# An antibody Fv against a lactococcin 972 family bacteriocin

The target is a lactococcin 972 family bacteriocin from Erysipelothrix. Its site spans strands and adjoining loops, where a neighbouring tyrosine and phenylalanine lie among charged and polar residues.

Target sequence: MKKNVIISCLLLTMMTGHISADSGWYNEGWSNIDFAGKACNSKTTVYSPNYEYIRTWVKMGNRRHTNTKYFPNEGDSVHTWIVGRFDQTCEYGVDADD

Starting Fv: VH: EVQLVQSGAEVKKPGESLKISCKGSGYTFTNYFIGWVRQMPGKGLEWMGIIDPSRGRTRYSPSFQGQVTISADKSISTAYLQWSSLKASDTAMYYCARFDNDANKYDFWGQGTLVTVSS VL: DIQMTQSPSSLSASVGDRVTITCRASQSIEDKLNWYQQKPGKAPKLLIYAADKLQSGVPSRFSGSGSGTDFTLTISSLQPEDFATYYCQQVYSLPFTFGQGTKVEVK

This is the structural model for those sequences.
């Protein structure tokens, strides 16, 4: 079962947050600014030991990046990020399979 | 020092059972997975399956599902690969390897166990 | 399942040559690709993980590049100890399939 939630960062320097507590995981998506540009982040934490894998993802423009933990234990987390231009939108979410 | 030490070479006949071992040392065994890889004589590497020793969870390549059993005894830091009835086509080198589930890589490998199955 | 195809199957090279080996995935695996070296009678050794990250203790003449479906392992100046067979492996999804291998031989 997979869930995708899209949170757009505001045009200012705002952080956006997303939490989805379903099927034994939650995901935090956020963005921040540094000297290299805008960084889009996704971090997923697992509360159920039953997943074959948990995969956190970010998308920024046409680029997508994931990080995956197989057979995660309760309390495990996985995080990934992309850096890009200030005018690009962050999208982030989770793929999980049990 | 991280080491995976495999059991010694085996010479068997078709129909016999076999269980080979892979003992990990120099690290916390249950923090890593163990994969098994077959290499038939003169051929490439074939991924057979993986086990999470902490909970005994396994996944097999479709080619090996039902053909072998992967297991572990975490109390002695040892993973196993076993056949209930060997075939001549099981003649191969078998490697175990430690999988780092954070970096998604096989960073340490056993020395291999040569299994020869002939009449 | 994701199929991995290496090119070439074998090549001949001299010490000092720049060697390039390619690996192609049947679908996008992002950067989830590892490279291994295997010498006759020895276990495989990890060289590169996450497409372009050098494993600890591996000489800097080895480098990896690519993302998506097309990947390259490069040896910038071949050394005598680099004659071996090289394998790529995807670790994007189970089962973690290997390429068929590329044998690098002395010319």
């Amino acid at each position: 079962m997979k869930k995708n939630v899209i949170i757009s960062c505001l045009l200012l320097t705002m952080m956006t947050g997303h939490i989805s507590a379903d099927s034994g995981w939650y995901n935090e998506g956020w963005s921040n600014i540094d000297f290299a540009g805008k960084a889009c982040n996704s971090k997923t934490t697992v509360y159920s030991p039953n997943y074959e894998y948990i995969r956190t993802w970010v998308k920024m423009g046409n680029r997508r990046h994931t990080n995956t933990k197989y057979f995660p234990n309760e309390g495990d987390s996985v995080h990934t990020w992309i850096v890009g231009r200030f005018d690009q939108t962050c999208e982030y979410g989770v793929d999980a399979d049990d | 020092e991280v080491q995976l030490v495999q059991s010694g070479a085996e010479v068997k006949k078709p129909g016999e059972s076999l269980k080979i071992s892979c003992k990990g040392s120099g690290y916390t065994f249950t923090n890593y997975f163990i994969g098994w890889v077959r290499q038939m004589p003169g051929k490439g590497l074939e991924w057979m399956g993986i086990i999470d020793p902490s909970r005994g969870r396994t996944r097999y390549s479709p080619s090996f599902q039902g053909q072998v059993t992967i297991s572990a005894d975490k109390s002695i830091s040892t993973a196993y690969l076993q056949w209930s009835s060997l075939k001549a086509s099981d003649t191969a080198m078998y490697y175990c390897a430690r999988f780092d589930n954070d970096a998604n890589k096989y960073d340490f490998w056993g020395q291999g166990t040569l299994v020869t199955v002939s009449s | 399942d994701i199929q991995m195809t290496q090119s070439p199957s074998s090549l001949s090279a001299s010490v000092g040559d720049r060697v390039t080996i390619t690996c192609r995935a049947s679908q996008s695996i992002e950067d989830k690709l590892n490279w291994y070296q295997q010498k006759p009678g020895k276990a495989p050794k990890l060289l590169i993980y996450a497409a372009d990250k050098l494993q600890s203790g591996v000489p800097s003449r080895f480098s990896g590049s690519g993302s998506g479906t097309d990947f390259t392992l490069t040896i910038s100046s071949l050394q005598p100890e680099d004659f071996a067979t090289y394998y790529c492996q995807q670790v994007y999804s189970l089962p973690f399939t290997f390429g068929q291998g590329t044998k690098v031989e002395v010319k």

All structures and binding outcomes here are computed, and none has been measured. Numbering runs sequentially along each chain, without an antibody numbering scheme. Each candidate is built on and compared with the baseline, the best design so far.

## 1. Heavy-chain p.Phe33Leu + light-chain p.Glu30Lys + p.Lys32Arg

With these substitutions included, the binder is predicted to track the baseline closely, and they are not kept. Heavy-chain Leu33 retains contact with target Phe71 but loses Tyr70. Light-chain Lys30 gives up a salt bridge to target Arg64 and hydrogen bonds to Thr66, while light-chain Arg32 adds a hydrogen bond to target Asn67. Gains and losses may cancel, but individual effects cannot be separated.

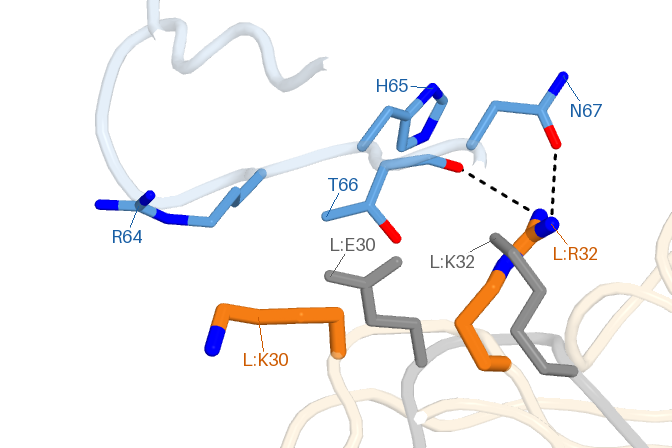
Light-chain p.Glu30Lys + p.Lys32Arg, with old side chains gray, new ones orange, and target Arg64, His65, Thr66 and Asn67 blue. Only one of the repeated predictions is pictured each time, with dashes for its possible hydrogen bonds; the text counts only contacts that most of the models share.

## 2. Heavy-chain p.Asn101His

Grafting p.Asn101His onto the baseline loosens its predicted grip. Asn101, in CDR-H3, rests against target Lys69 and Tyr70 and hydrogen-bonds to the Tyr70 backbone. The histidine variant cannot be placed reliably, so it is only an inference that the ring fails to reproduce this bond.

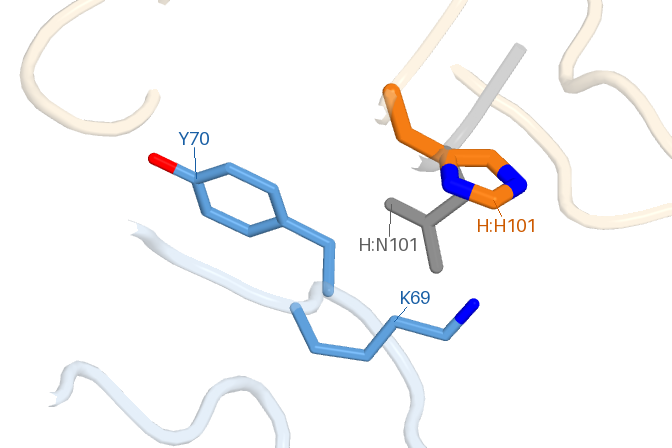
Heavy-chain p.Asn101His beside target Lys69 and Tyr70.

## 3. Heavy-chain p.Thr58Asn

The modelled p.Thr58Asn variant looks like neither a better nor a worse binder, and the baseline stands. Both side chains merely graze target Phe71 from CDR-H2. A hydrogen bond from the light-chain Val91 backbone to target Tyr70 disappears without evident cost.

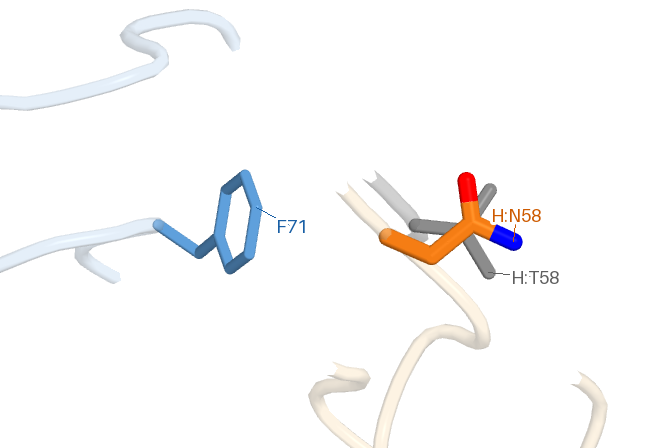
Heavy-chain p.Thr58Asn near target Phe71.

## 4. Light-chain p.Leu94Ala

The calculations predict that p.Leu94Ala weakens binding. Leu94, in CDR-L3, fits against target Glu52 and Tyr70, whereas alanine scarcely reaches Tyr70. Lost packing is the likely cause, although light-chain Asp31 also loses its hydrogen bond to target His65.

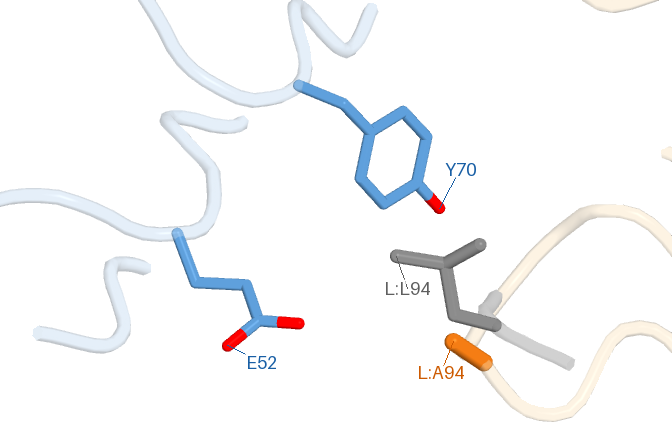
Light-chain p.Leu94Ala beside target Glu52 and Tyr70.

## 5. Light-chain p.Leu94Glu

Versus the baseline, p.Leu94Glu is expected to give a much weaker binder. No dependable model of the complex emerges. Plausibly, a carboxylate in place of leucine both repels target Glu52 and deprives Tyr70 of a nonpolar partner.

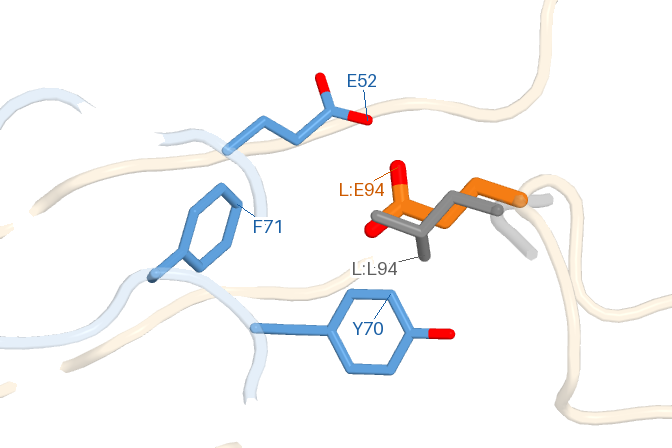
Light-chain p.Leu94Glu laid onto the earlier design's pose, with target Glu52, Tyr70 and Phe71.

## 6. Heavy-chain p.Thr58Arg

With p.Thr58Arg included, computed binding stays close to the baseline, and threonine remains. Arginine, like threonine, only brushes target Phe71. Its extra length and charge find no partner on the target, suggesting a peripheral position.

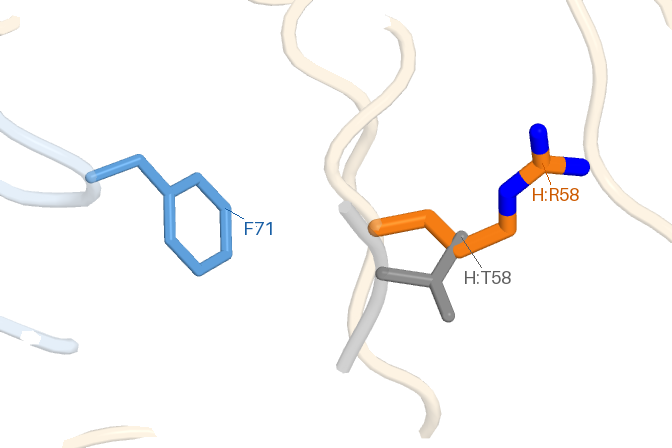
Heavy-chain p.Thr58Arg near target Phe71.

## 7. Heavy-chain p.Arg57Gly

Introducing p.Arg57Gly greatly loosens the baseline's predicted grip. Arg57, in CDR-H2, lies against target Phe71 and hydrogen-bonds to the Pro49 backbone. The variant's binding geometry is uncertain, but glycine removes the whole side chain and may also make the loop more mobile.

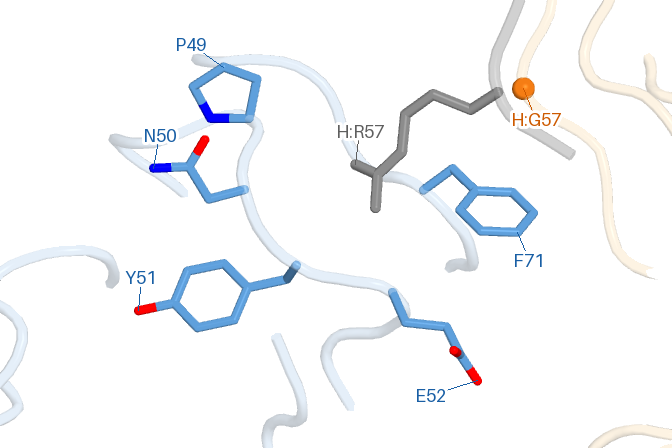
Heavy-chain p.Arg57Gly with target Pro49, Asn50, Tyr51, Glu52 and Phe71.

## 8. Light-chain p.Ser93Gly

The modelled p.Ser93Gly variant looks like a better binder and replaces the starting design as the baseline. Serine and glycine alike make only marginal contact with target Arg55 and Tyr70, so local contacts do not explain the gain. Elsewhere, light-chain Glu30 now meets target His65. Glycine's backbone freedom may let CDR-L3 settle more comfortably.

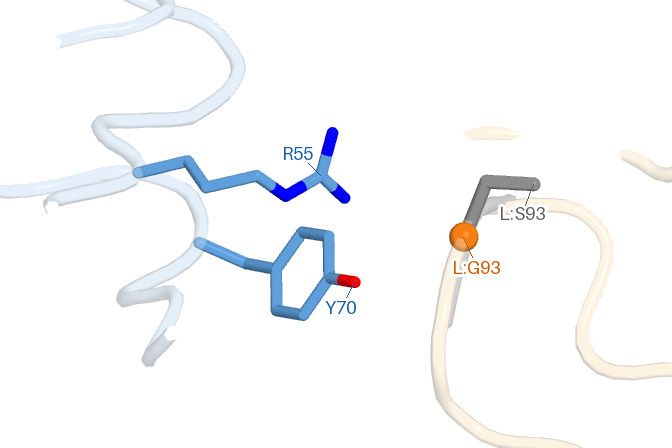
Light-chain p.Ser93Gly near target Arg55 and Tyr70.

## 9. Heavy-chain p.Arg57Lys

The calculations predict that p.Arg57Lys weakens binding severely. In this baseline Arg57 lies against target Phe71, while the lysine variant yields no trustworthy arrangement. Positive charge alone appears insufficient. Arginine's flat guanidinium group may suit an aromatic neighbour in a way that lysine's amine cannot match.

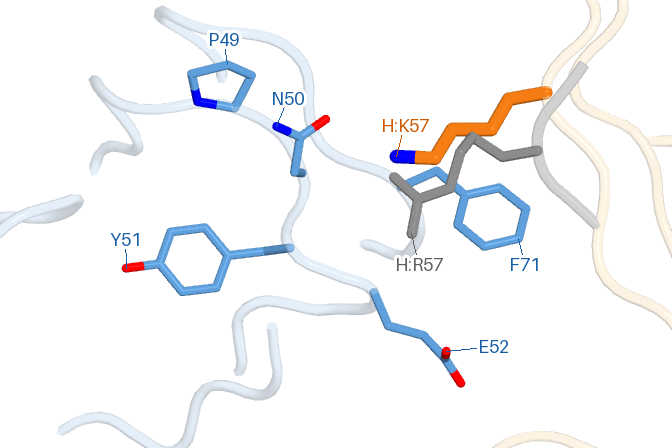
Heavy-chain p.Arg57Lys with target Pro49, Asn50, Tyr51, Glu52 and Phe71.

## 10. Heavy-chain p.Phe33Ser

Versus the baseline, p.Phe33Ser is expected to give the stronger binder, and it is carried forward. Phe33, in CDR-H1, contacts target Tyr70 and Phe71, whereas serine hardly reaches Phe71. Heavy-chain Arg57 gains hydrogen bonds to target Asn73 and the Phe71 and Pro72 backbones. Meanwhile, heavy-chain Arg55 loses those to target Asn73 and the Pro49 and Pro72 backbones. Removing the ring may allow a better seating of CDR-H2.

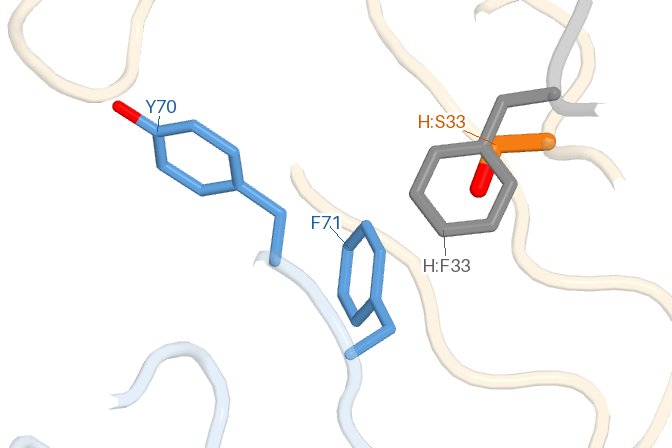
Heavy-chain p.Phe33Ser beside target Tyr70 and Phe71.

## 11. Heavy-chain p.Asn101Lys

With p.Asn101Lys included, the binder is predicted to match the baseline, which stays unchanged. Lysine hydrogen-bonds to the backbone of target Phe71 instead of Tyr70, apparently an even trade. Heavy-chain Arg57 also exchanges its bonds to the target backbone at Pro49, Phe71 and Pro72 for bonding at Asn50.

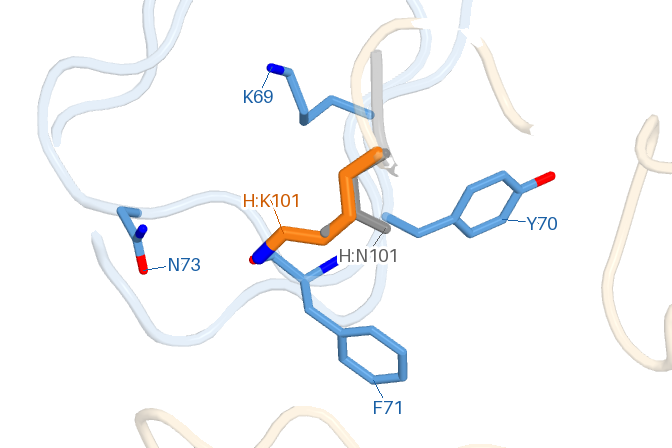
Heavy-chain p.Asn101Lys with target Lys69, Tyr70, Phe71 and Asn73.

## 12. Light-chain p.Tyr92Ser

Grafting p.Tyr92Ser onto the baseline leaves its predicted grip essentially unchanged, and tyrosine stays. Either residue hydrogen-bonds to target Arg55 and Tyr70 through its own backbone, which probably makes the ring dispensable. Light-chain Lys32 loses its bond to target His65 without apparent penalty.

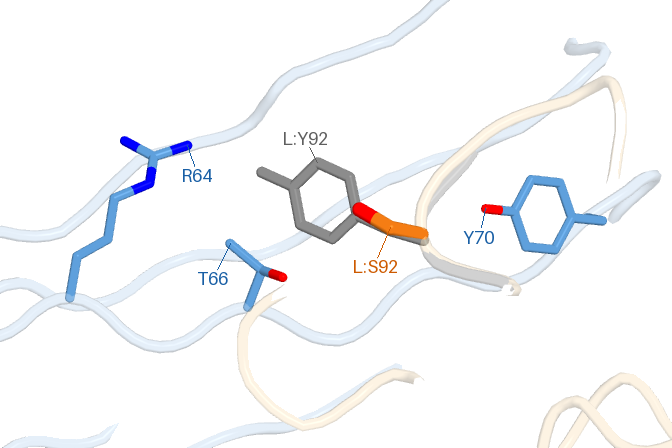
Light-chain p.Tyr92Ser with target Arg64, Thr66 and Tyr70.

## 13. Heavy-chain p.Arg59Glu

The modelled p.Arg59Glu variant looks like a worse binder than the baseline. Arg59 forms a salt bridge with target Glu52, and glutamate replaces that pairing with neighbouring negative charges. Heavy-chain Arg57 also changes partners, but it loses the same backbone bonds harmlessly in candidate 11, so charge reversal is the likelier cause.

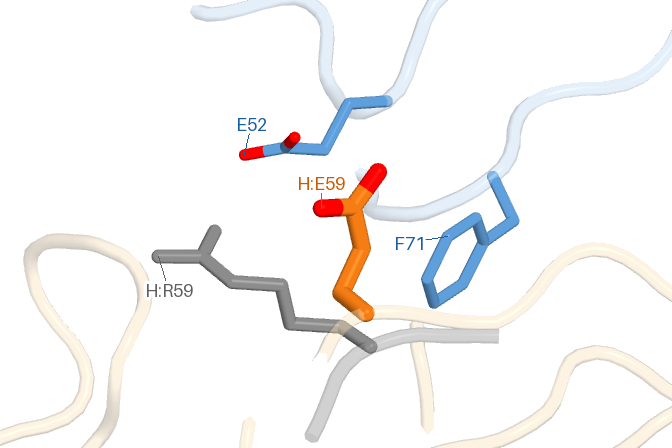
Heavy-chain p.Arg59Glu beside target Glu52 and Phe71.

## 14. Heavy-chain p.Thr58Ile

The calculations predict that p.Thr58Ile leaves binding about the same, and it is not adopted. Like threonine, isoleucine makes at most glancing contact with target Phe71. A nonpolar side chain seems to offer no more here than a polar or charged one.

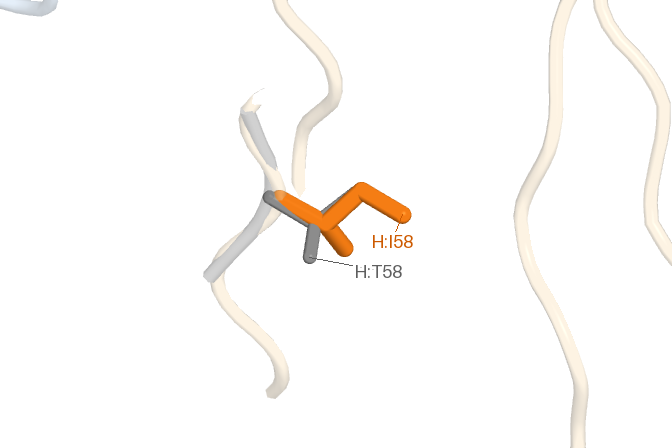
Heavy-chain p.Thr58Ile, with no target residue close enough to be drawn.

## 15. Heavy-chain p.Asn101Lys + light-chain p.Val91Thr + p.Leu94Phe

Versus the baseline, this candidate is expected to be the stronger binder, and all three substitutions are kept. Heavy-chain Lys101 shifts its hydrogen bond from the target Tyr70 backbone to that of Phe71, and also leans on Phe71. Light-chain Thr91 preserves valine's backbone bond to target Tyr70. Light-chain Phe94 keeps leucine's contacts with target Glu52 and Tyr70 and adds Phe71. Broader aromatic packing is a plausible explanation, and p.Asn101Lys alone is neutral, but no single substitution can be credited.

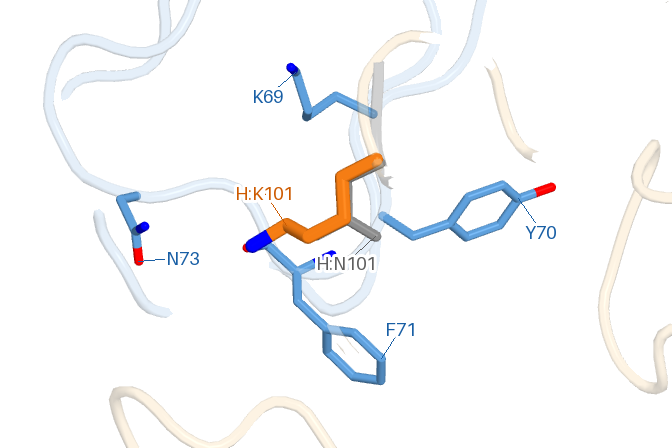
Heavy-chain p.Asn101Lys in this candidate, with target Lys69, Tyr70, Phe71 and Asn73.

## The resulting design

The best design combines heavy-chain p.Phe33Ser + p.Asn101Lys with light-chain p.Val91Thr + p.Ser93Gly + p.Leu94Phe. It is predicted to bind far better than the starting Fv, through a confidently modelled interface.

Final Fv: VH: EVQLVQSGAEVKKPGESLKISCKGSGYTFTNYSIGWVRQMPGKGLEWMGIIDPSRGRTRYSPSFQGQVTISADKSISTAYLQWSSLKASDTAMYYCARFDKDANKYDFWGQGTLVTVSS VL: DIQMTQSPSSLSASVGDRVTITCRASQSIEDKLNWYQQKPGKAPKLLIYAADKLQSGVPSRFSGSGSGTDFTLTISSLQPEDFATYYCQQTYGFPFTFGQGTKVEVK

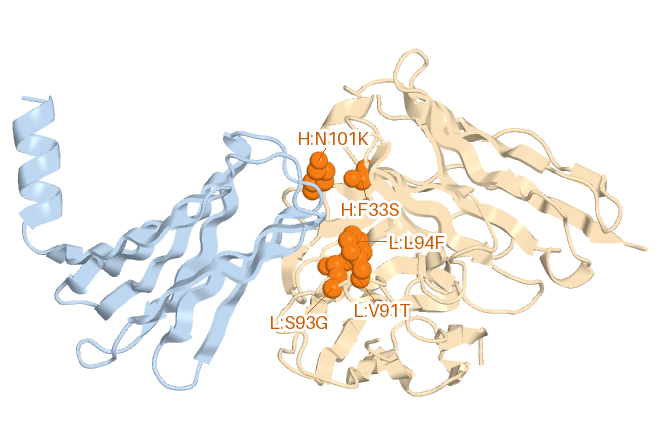
The final complex, with the target pale blue, the binder pale orange, and side chains that differ from the start as orange spheres.

## What this target wants from a binder

The predictions favour surrounding target Tyr70 and Phe71. Light-chain position 94 calls for a substantial nonpolar side chain, leucine or, in the final combination, phenylalanine. Heavy-chain position 57 calls for arginine against target Phe71, and heavy-chain position 59 is well served by arginine opposite target Glu52. At heavy-chain position 101, asparagine or lysine can hydrogen-bond to the target backbone. The salt bridge from heavy-chain Asp102 to target Lys69 appears in both starting and final models, though no candidate tests it.

Small residues are favoured beside these anchors: serine at heavy-chain position 33 and glycine at light-chain position 93. Heavy-chain position 58 and light-chain position 92 tolerate the replacements tried. The predictions argue against alanine or glutamate at light-chain position 94 and, in the heavy chain, against glycine or lysine at 57, glutamate at 59 and histidine at 101.